Biochemist: A single tryptophan, the only one in the protein, sits in a helix at the site on our target, a nucleotidyltransferase family protein from Alphaproteobacteria. The binder is an antibody Fv.

Target: MTRDEALRILKRHEGELRQRGVARAAVFGSVARDEARPGSDIDVMIEFRPDAVVSVWAYAGLKDLIQGYYAEPVDVVTRNGLNRHIRPAVEREALYAF

Starting design: VH: QVQLVQSGAEVKKPGSSVKVSCKASGGTLSNSAISWVRQAPGQGLEWMGWIIVYDGKTNYAQKFQGRVIITADESSNTAYMELNSLKSEDTAVYYCAKPKSSDSYYSSDSPFNGLEIWGQGTMVTVSS VL: DIVLTQTPLSLPVSLGDQASISCRSSQSFQSGYSSYYVHWYLQKPGQSPKLLIYKTKFRASGVPDRFSGSGSGTDFTLKISRVEAEDLGVYFCSQSSYSGTITFGAGTKLELK

Computed backbone of the complex, before any changes:
């Protein structure tokens, strides 16, 4: 999976993601660095709108939805759910599809 | 590849405590979670709790709340599980396990991933 | 509390058979389900468990393609297209709740007839 393809797939589903309260979506990790190897997970970060009310159930369903966009395994995180020690590095390398 | 090596078998009396260690080699635990899972003889797997190593956050199964303490020491690359007020029903093999994580990064969801790396297990026998 | 019900508890087979193991979750999500948190393990006699399938359908490293996983909602299935001797042992499903708890099924023993 190339960086550009990962971003295009995510961008293609922007409308659906926004309907579920997602304000921004990005790729990070090895795919964002163009260093992905076969079997690498795709790392996706999402940010909800400030006014969005997202239940635990809706968030779990959203992870399944995003996994369905890709053949490769996907790790979905929220920006606020990132480990505070790695968040600055993730924010520096993250590439937003929208 | 990370390997998890656990401390040796222990024989304990009822009412005592046990502390099992789980040392990582071939990588750091600092960006990981560690789960503890036990298996009584002839029985299935029972999750006890996990720790997120870098911040010390824990979550325990309700059954063990108040009896189990899970800790980690980043400097020694070792996680620990302490079980207090031992009963004969606590006779089991105790495993530490590390969930699958992304290549370079750890997130708050890490403890929920499949447990990819397992220690060899530590037999704890509780008998009078 | 999540309860994972595995069926069957014992599955006798001949080598070369297909095998199918079911895992049913008591947990439901009002807006959907999350296969994201369902995993399968194999424990061979005298060994630690090994991750076999994660996120319902993805094979762990080194797992042969005769193993496949599927499922949605509360029902999940592990299939072995052609059982080999090295596949014998006890299979466990697990589900992680979003609140951070983990539950295992009781296990399915795959054994020779």

Structural biologist: Every structure and binding effect here is predicted by computer, not measured at the bench. Numbering runs sequentially along each chain. Binder residues carry VH or VL; bare ones are the target's. The incumbent is the best design so far.

Biochemist: True or false: VL G32S+Y98P would outperform the starting design.

Structural biologist: True, by a large predicted margin. In CDR-L3, VL Y98 packs on V56 and Y59, whereas proline meets V56, W57 and A60. Its compact ring may suit that hydrophobic helix face. In CDR-L1, VL S32 grazes G61, where glycine has no steady contact. The substitutions share the credit, and both carry forward.

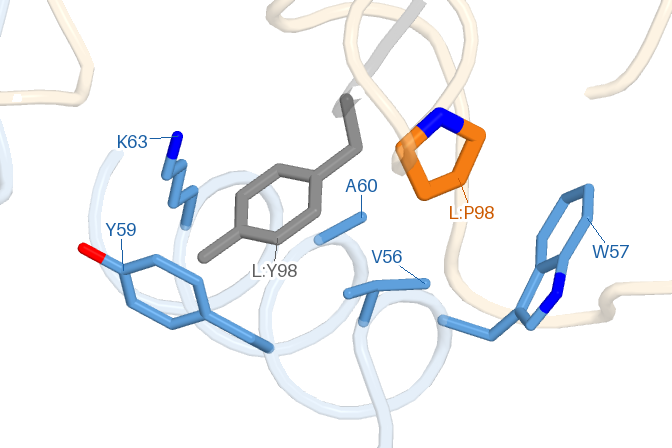
VL Y98P near V56, W57, Y59, A60 and K63, with the old side chain gray, the new one orange and target residues blue. Each close-up shows one of several predicted models, with close polar atoms joined by dashes; the text goes by what most predictions agree on, which may be fewer bonds.

Biochemist: Claim: VH S102Y and the incumbent bind about equally.

Structural biologist: False; predicted binding is far worse. This CDR-H3 serine hydrogen-bonds to D43 and D75. Tyrosine rests against D41 and D75 without those bonds, probably a poor exchange among carboxylates.

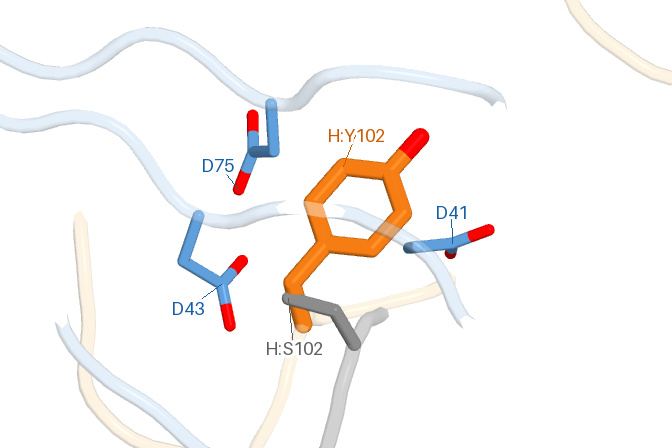
VH S102Y beside D41, D43 and D75.

Biochemist: With VL F58V, would the binder hold on more firmly?

Structural biologist: No, far less firmly in the model. The CDR-L2 phenylalanine lies across Q67, A71, E72 and P73. Valine, presumably too short to span them, makes no lasting contact, and the binder sits differently.

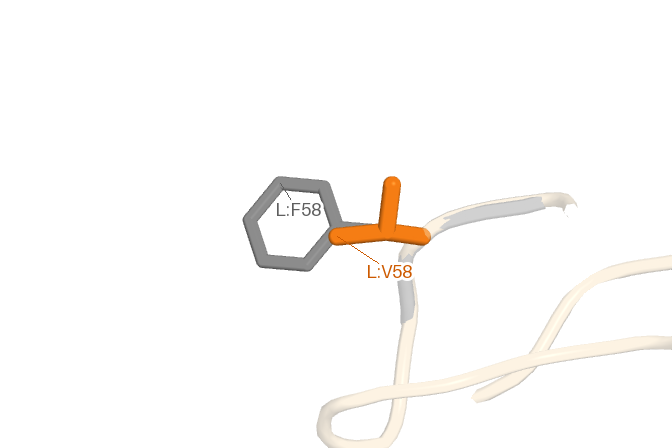
VL F58V, with the old binder laid onto the new pose and no target residue near enough to draw.

Biochemist: Does VL F58H make a better binder?

Structural biologist: No, a much worse one is predicted. Histidine also loses that patch, and the pose shifts: VH E74 pairs with R84, while VH S107 leaves V77. A smaller, more polar ring apparently cannot replace the phenyl.

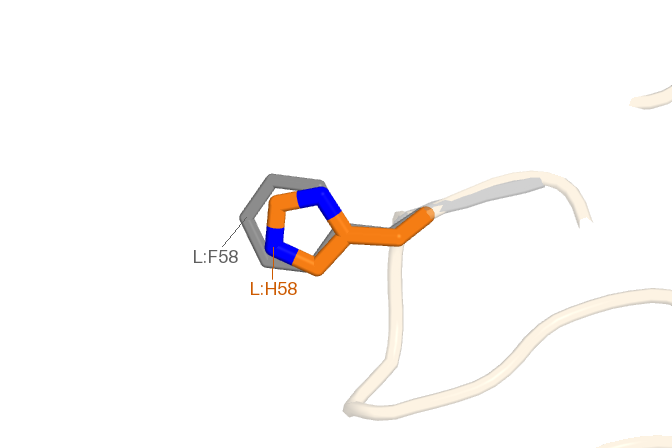
VL F58H, with the old binder laid onto the new pose and no target residue within drawing range.

Biochemist: True or false: VH S107G+VL P98Y would beat the incumbent.

Structural biologist: False, it is expected to underperform. VH S107 in CDR-H3 packs on V77 and L82; glycine only brushes V77. The restored tyrosine keeps V56 but gives up W57 and A60. Either loss could be responsible.

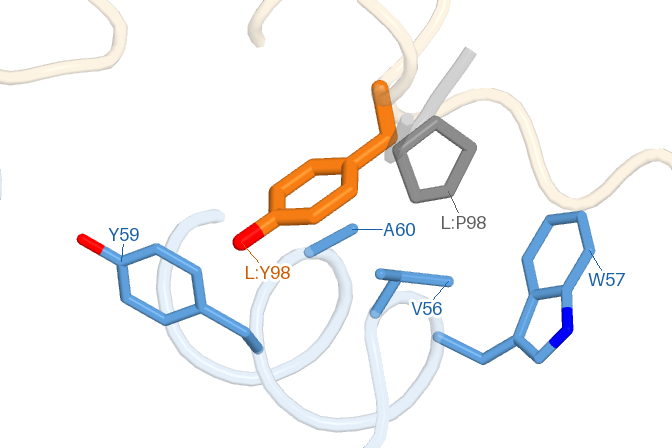
VL P98Y with V56, W57, Y59 and A60.

Biochemist: Claim: VL P98F ties with the incumbent.

Structural biologist: False; it is computed to bind worse. Phenylalanine retains V56 and W57 but misses A60. Since it too is hydrophobic, I infer that proline's shape or backbone rigidity matters.

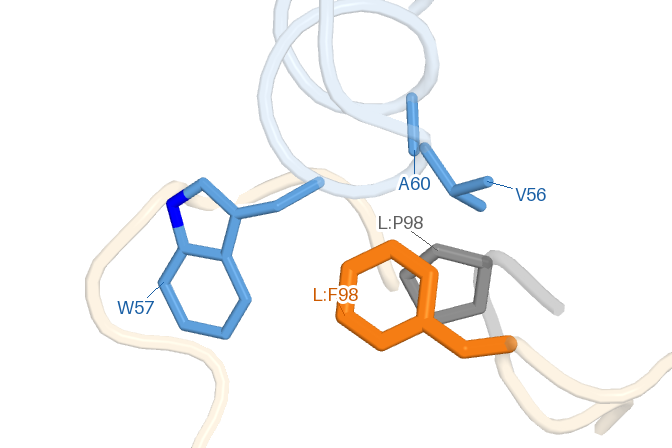
VL P98F with V56, W57 and A60.

Biochemist: Would VL Y54N tighten the grip?

Structural biologist: No, the prediction is far weaker. This framework tyrosine packs on P73, a favorable pairing of rings that asparagine cannot offer. The variant has no reliable pose, so that explanation is tentative.

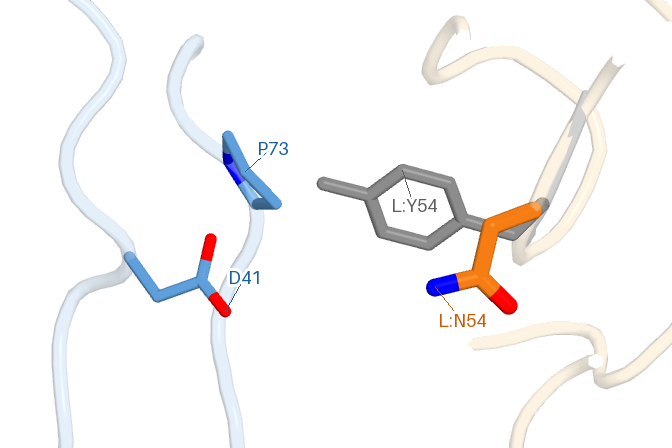
VL Y54N laid onto the earlier pose, with D41 and P73.

Biochemist: Does VL Y37I improve the binder?

Structural biologist: No, it is modelled as much worse. The CDR-L1 tyrosine packs on A60 and K63 and hydrogen-bonds to that lysine. Isoleucine has neither the reach nor the hydroxyl, which may be why it falls out of steady contact.

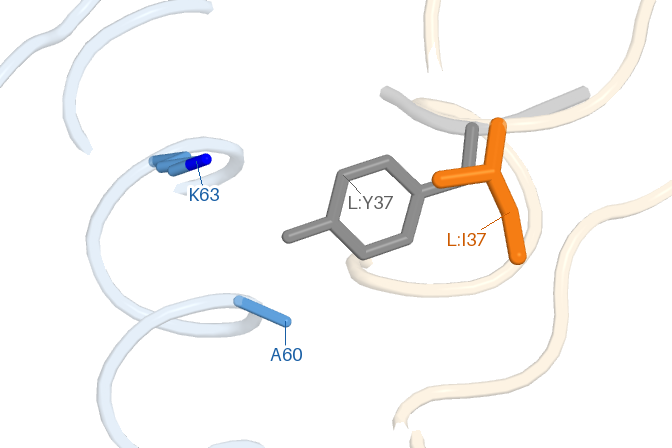
VL Y37I near A60 and K63.

Biochemist: True or false: VH S102A would outperform the incumbent.

Structural biologist: False, it should fall far behind, by the prediction. Alanine removes the hydroxyl that bonds to D43 and D75. No trustworthy pose emerges, but the result suggests that being small is not enough here.

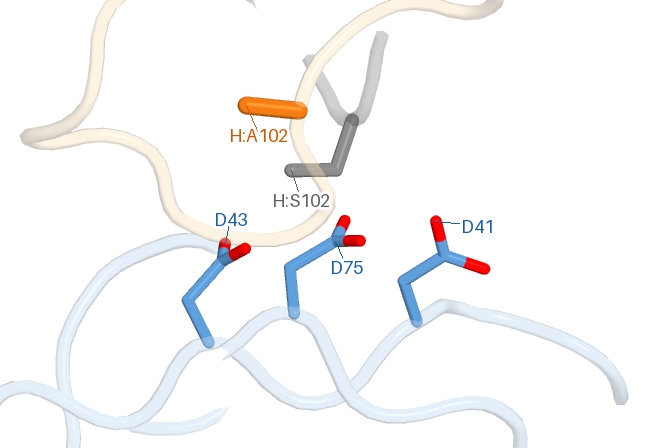
VH S102A laid onto the earlier pose, with D41, D43 and D75.

Biochemist: Claim: VH Y105S binds about as well as the incumbent.

Structural biologist: False; it is predicted to bind better. The CDR-H3 tyrosine packs on F28, I86 and V90 and hydrogen-bonds to E93, while serine has no steady partner. However, VH K100 gains a salt bridge with D41, and VH D103 settles against F28 and G29. Perhaps shedding the ring lets the loop seat better. This becomes the incumbent.

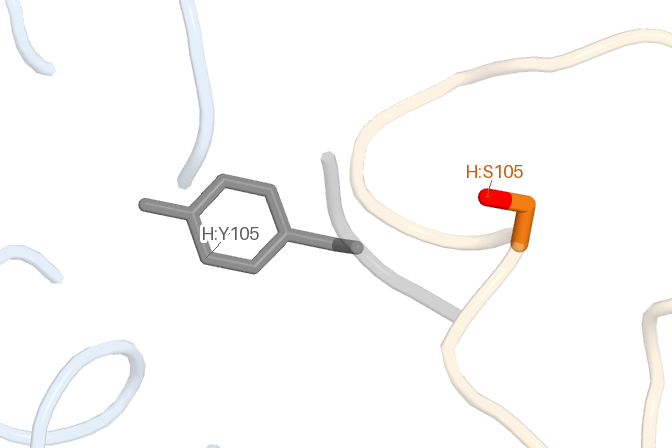
VH Y105S, with the old binder laid onto the new pose and no target residue close enough to show.

Biochemist: Would VH S102K hold the target more firmly?

Structural biologist: No, about as firmly in the model. Lysine trades serine's hydrogen bond to D75 for a salt bridge with D43 and packing on D41. The new contacts of VH K100 and VH D103 disappear, so gains and losses may cancel. Serine stays.

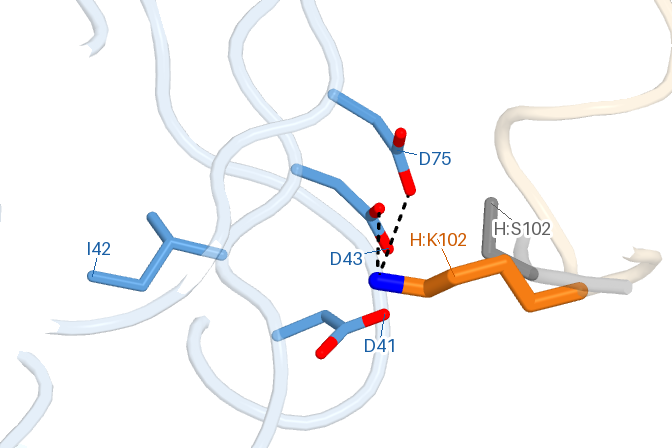
VH S102K with D41, I42, D43 and D75.

Biochemist: Does VH Y54L+VL Y33F make a better binder?

Structural biologist: No, a worse one, as computed. In CDR-H2, leucine keeps the packing on N83 but loses tyrosine's hydrogen bond to the G81 backbone. In CDR-L1, phenylalanine still covers W57 and A60, but its backbone bond to D64 goes. Lost polar contacts are a plausible cause, though I cannot apportion the blame.

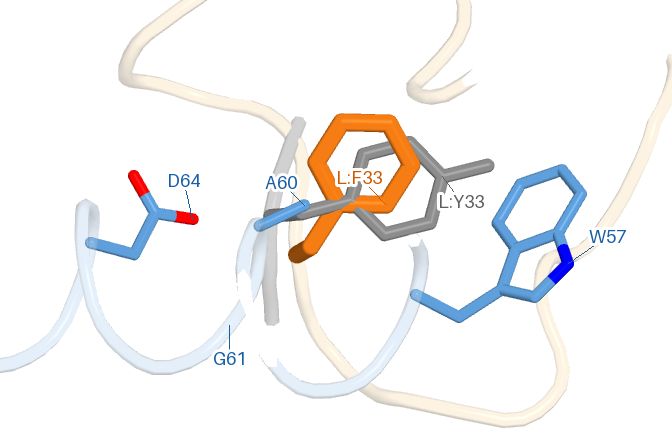
VL Y33F with W57, A60, G61 and D64.

Biochemist: True or false: VH S108Y would beat the incumbent.

Structural biologist: False, it is expected to do far worse. This CDR-H3 serine bonds to G81 backbone to backbone. Tyrosine merely packs there; its bulk probably keeps the main chains from pairing.

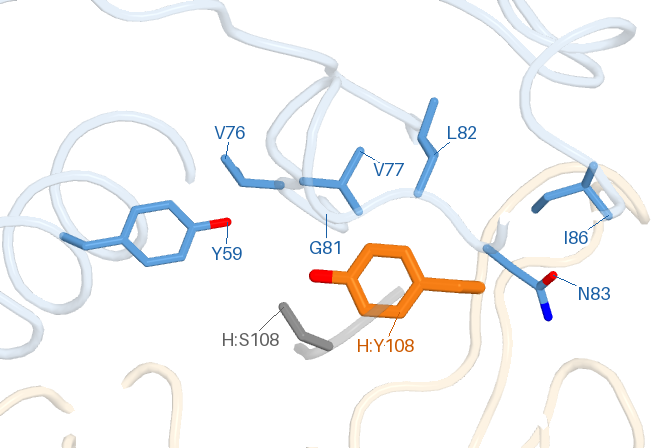
VH S108Y, with the old binder laid onto the new pose, among Y59, V76, V77, G81, L82, N83 and I86.

Biochemist: Claim: VL Q30L+S35T and the incumbent bind about equally.

Structural biologist: False; predicted binding is far poorer. In CDR-L1, VL Q30 packs against W57 and hydrogen-bonds to it, and VL S35 just skims D64. Leucine cannot make that bond, and threonine's branch might disturb the loop, but with two substitutions and no dependable pose, the cause stays open.

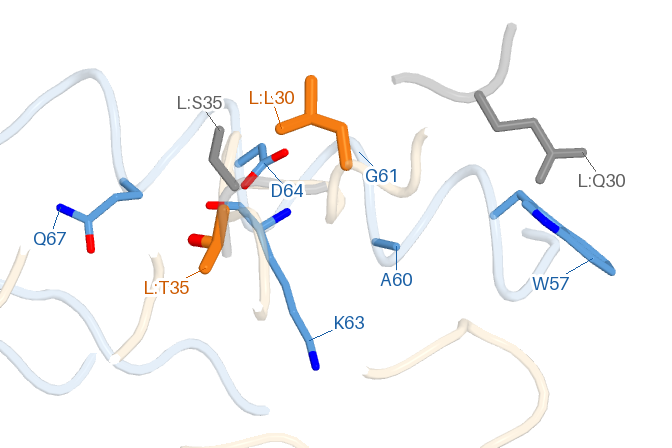
VL Q30L+S35T laid onto the earlier pose, with W57, A60, G61, K63, D64 and Q67.

Biochemist: With VL Y36F, would the hold be firmer?

Structural biologist: No, far looser in the model. This CDR-L1 position keeps its packing on K63 and its backbone bond to D64, and adds Q67. But the hydrogen bonds to the V74 and V76 backbone vanish with the hydroxyl, suggesting that it anchors the loop to the target's strand.

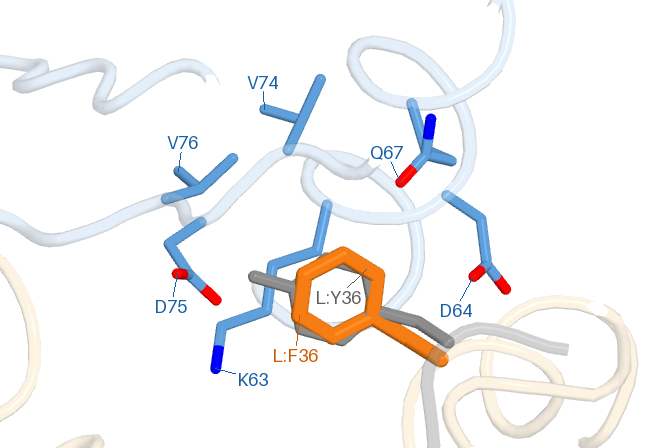
VL Y36F with K63, D64, Q67, V74, D75 and V76.

Biochemist: Which design comes out best overall?

Structural biologist: The one carrying VL G32S+Y98P and VH Y105S. It is predicted to bind far better than the start, with a confidently modelled interface.

Final design: VH: QVQLVQSGAEVKKPGSSVKVSCKASGGTLSNSAISWVRQAPGQGLEWMGWIIVYDGKTNYAQKFQGRVIITADESSNTAYMELNSLKSEDTAVYYCAKPKSSDSSYSSDSPFNGLEIWGQGTMVTVSS VL: DIVLTQTPLSLPVSLGDQASISCRSSQSFQSSYSSYYVHWYLQKPGQSPKLLIYKTKFRASGVPDRFSGSGSGTDFTLKISRVEAEDLGVYFCSQSSPSGTITFGAGTKLELK

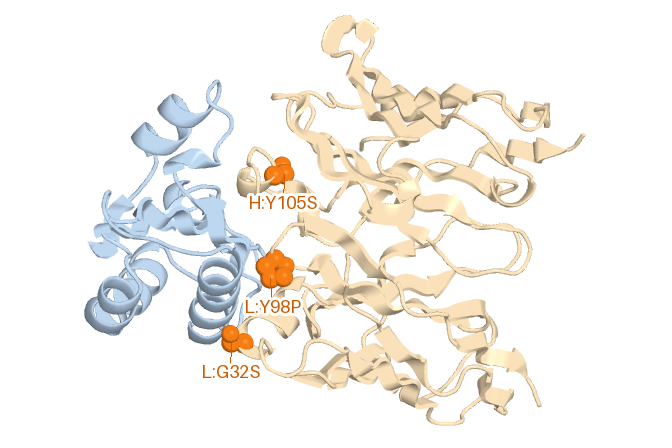
The final complex, target pale blue and binder pale orange, with side chains that differ from the start as orange spheres.

Biochemist: So what does this target want from a binder?

Structural biologist: Along the helix, the predictions favor compact proline at VL 98 against V56, W57 and A60, and tyrosine at VL 37 against K63. They favor tyrosine at VL 36, with its hydroxyl on the strand backbone, and around P73, tyrosine at VL 54 and phenylalanine at VL 58.

At the acidic cluster of D41, D43 and D75, they favor a suitably placed hydrogen-bond donor at VH 102: serine, or lysine at no net gain. Serine is also preferred to tyrosine at VH 105 and VH 108. The salt bridges from VH K100 to D41, VH D109 to K63 and VL K55 to D75 complete the modelled interface, though no variant substitutes those positions.

The predictions argue against adding bulky rings at those CDR-H3 serines, shrinking the VL aromatics, or stripping hydroxyls from VL Y36 and VH S102. More contact at one residue need not mean a better predicted binder; what its neighbors gain or lose seems to count too.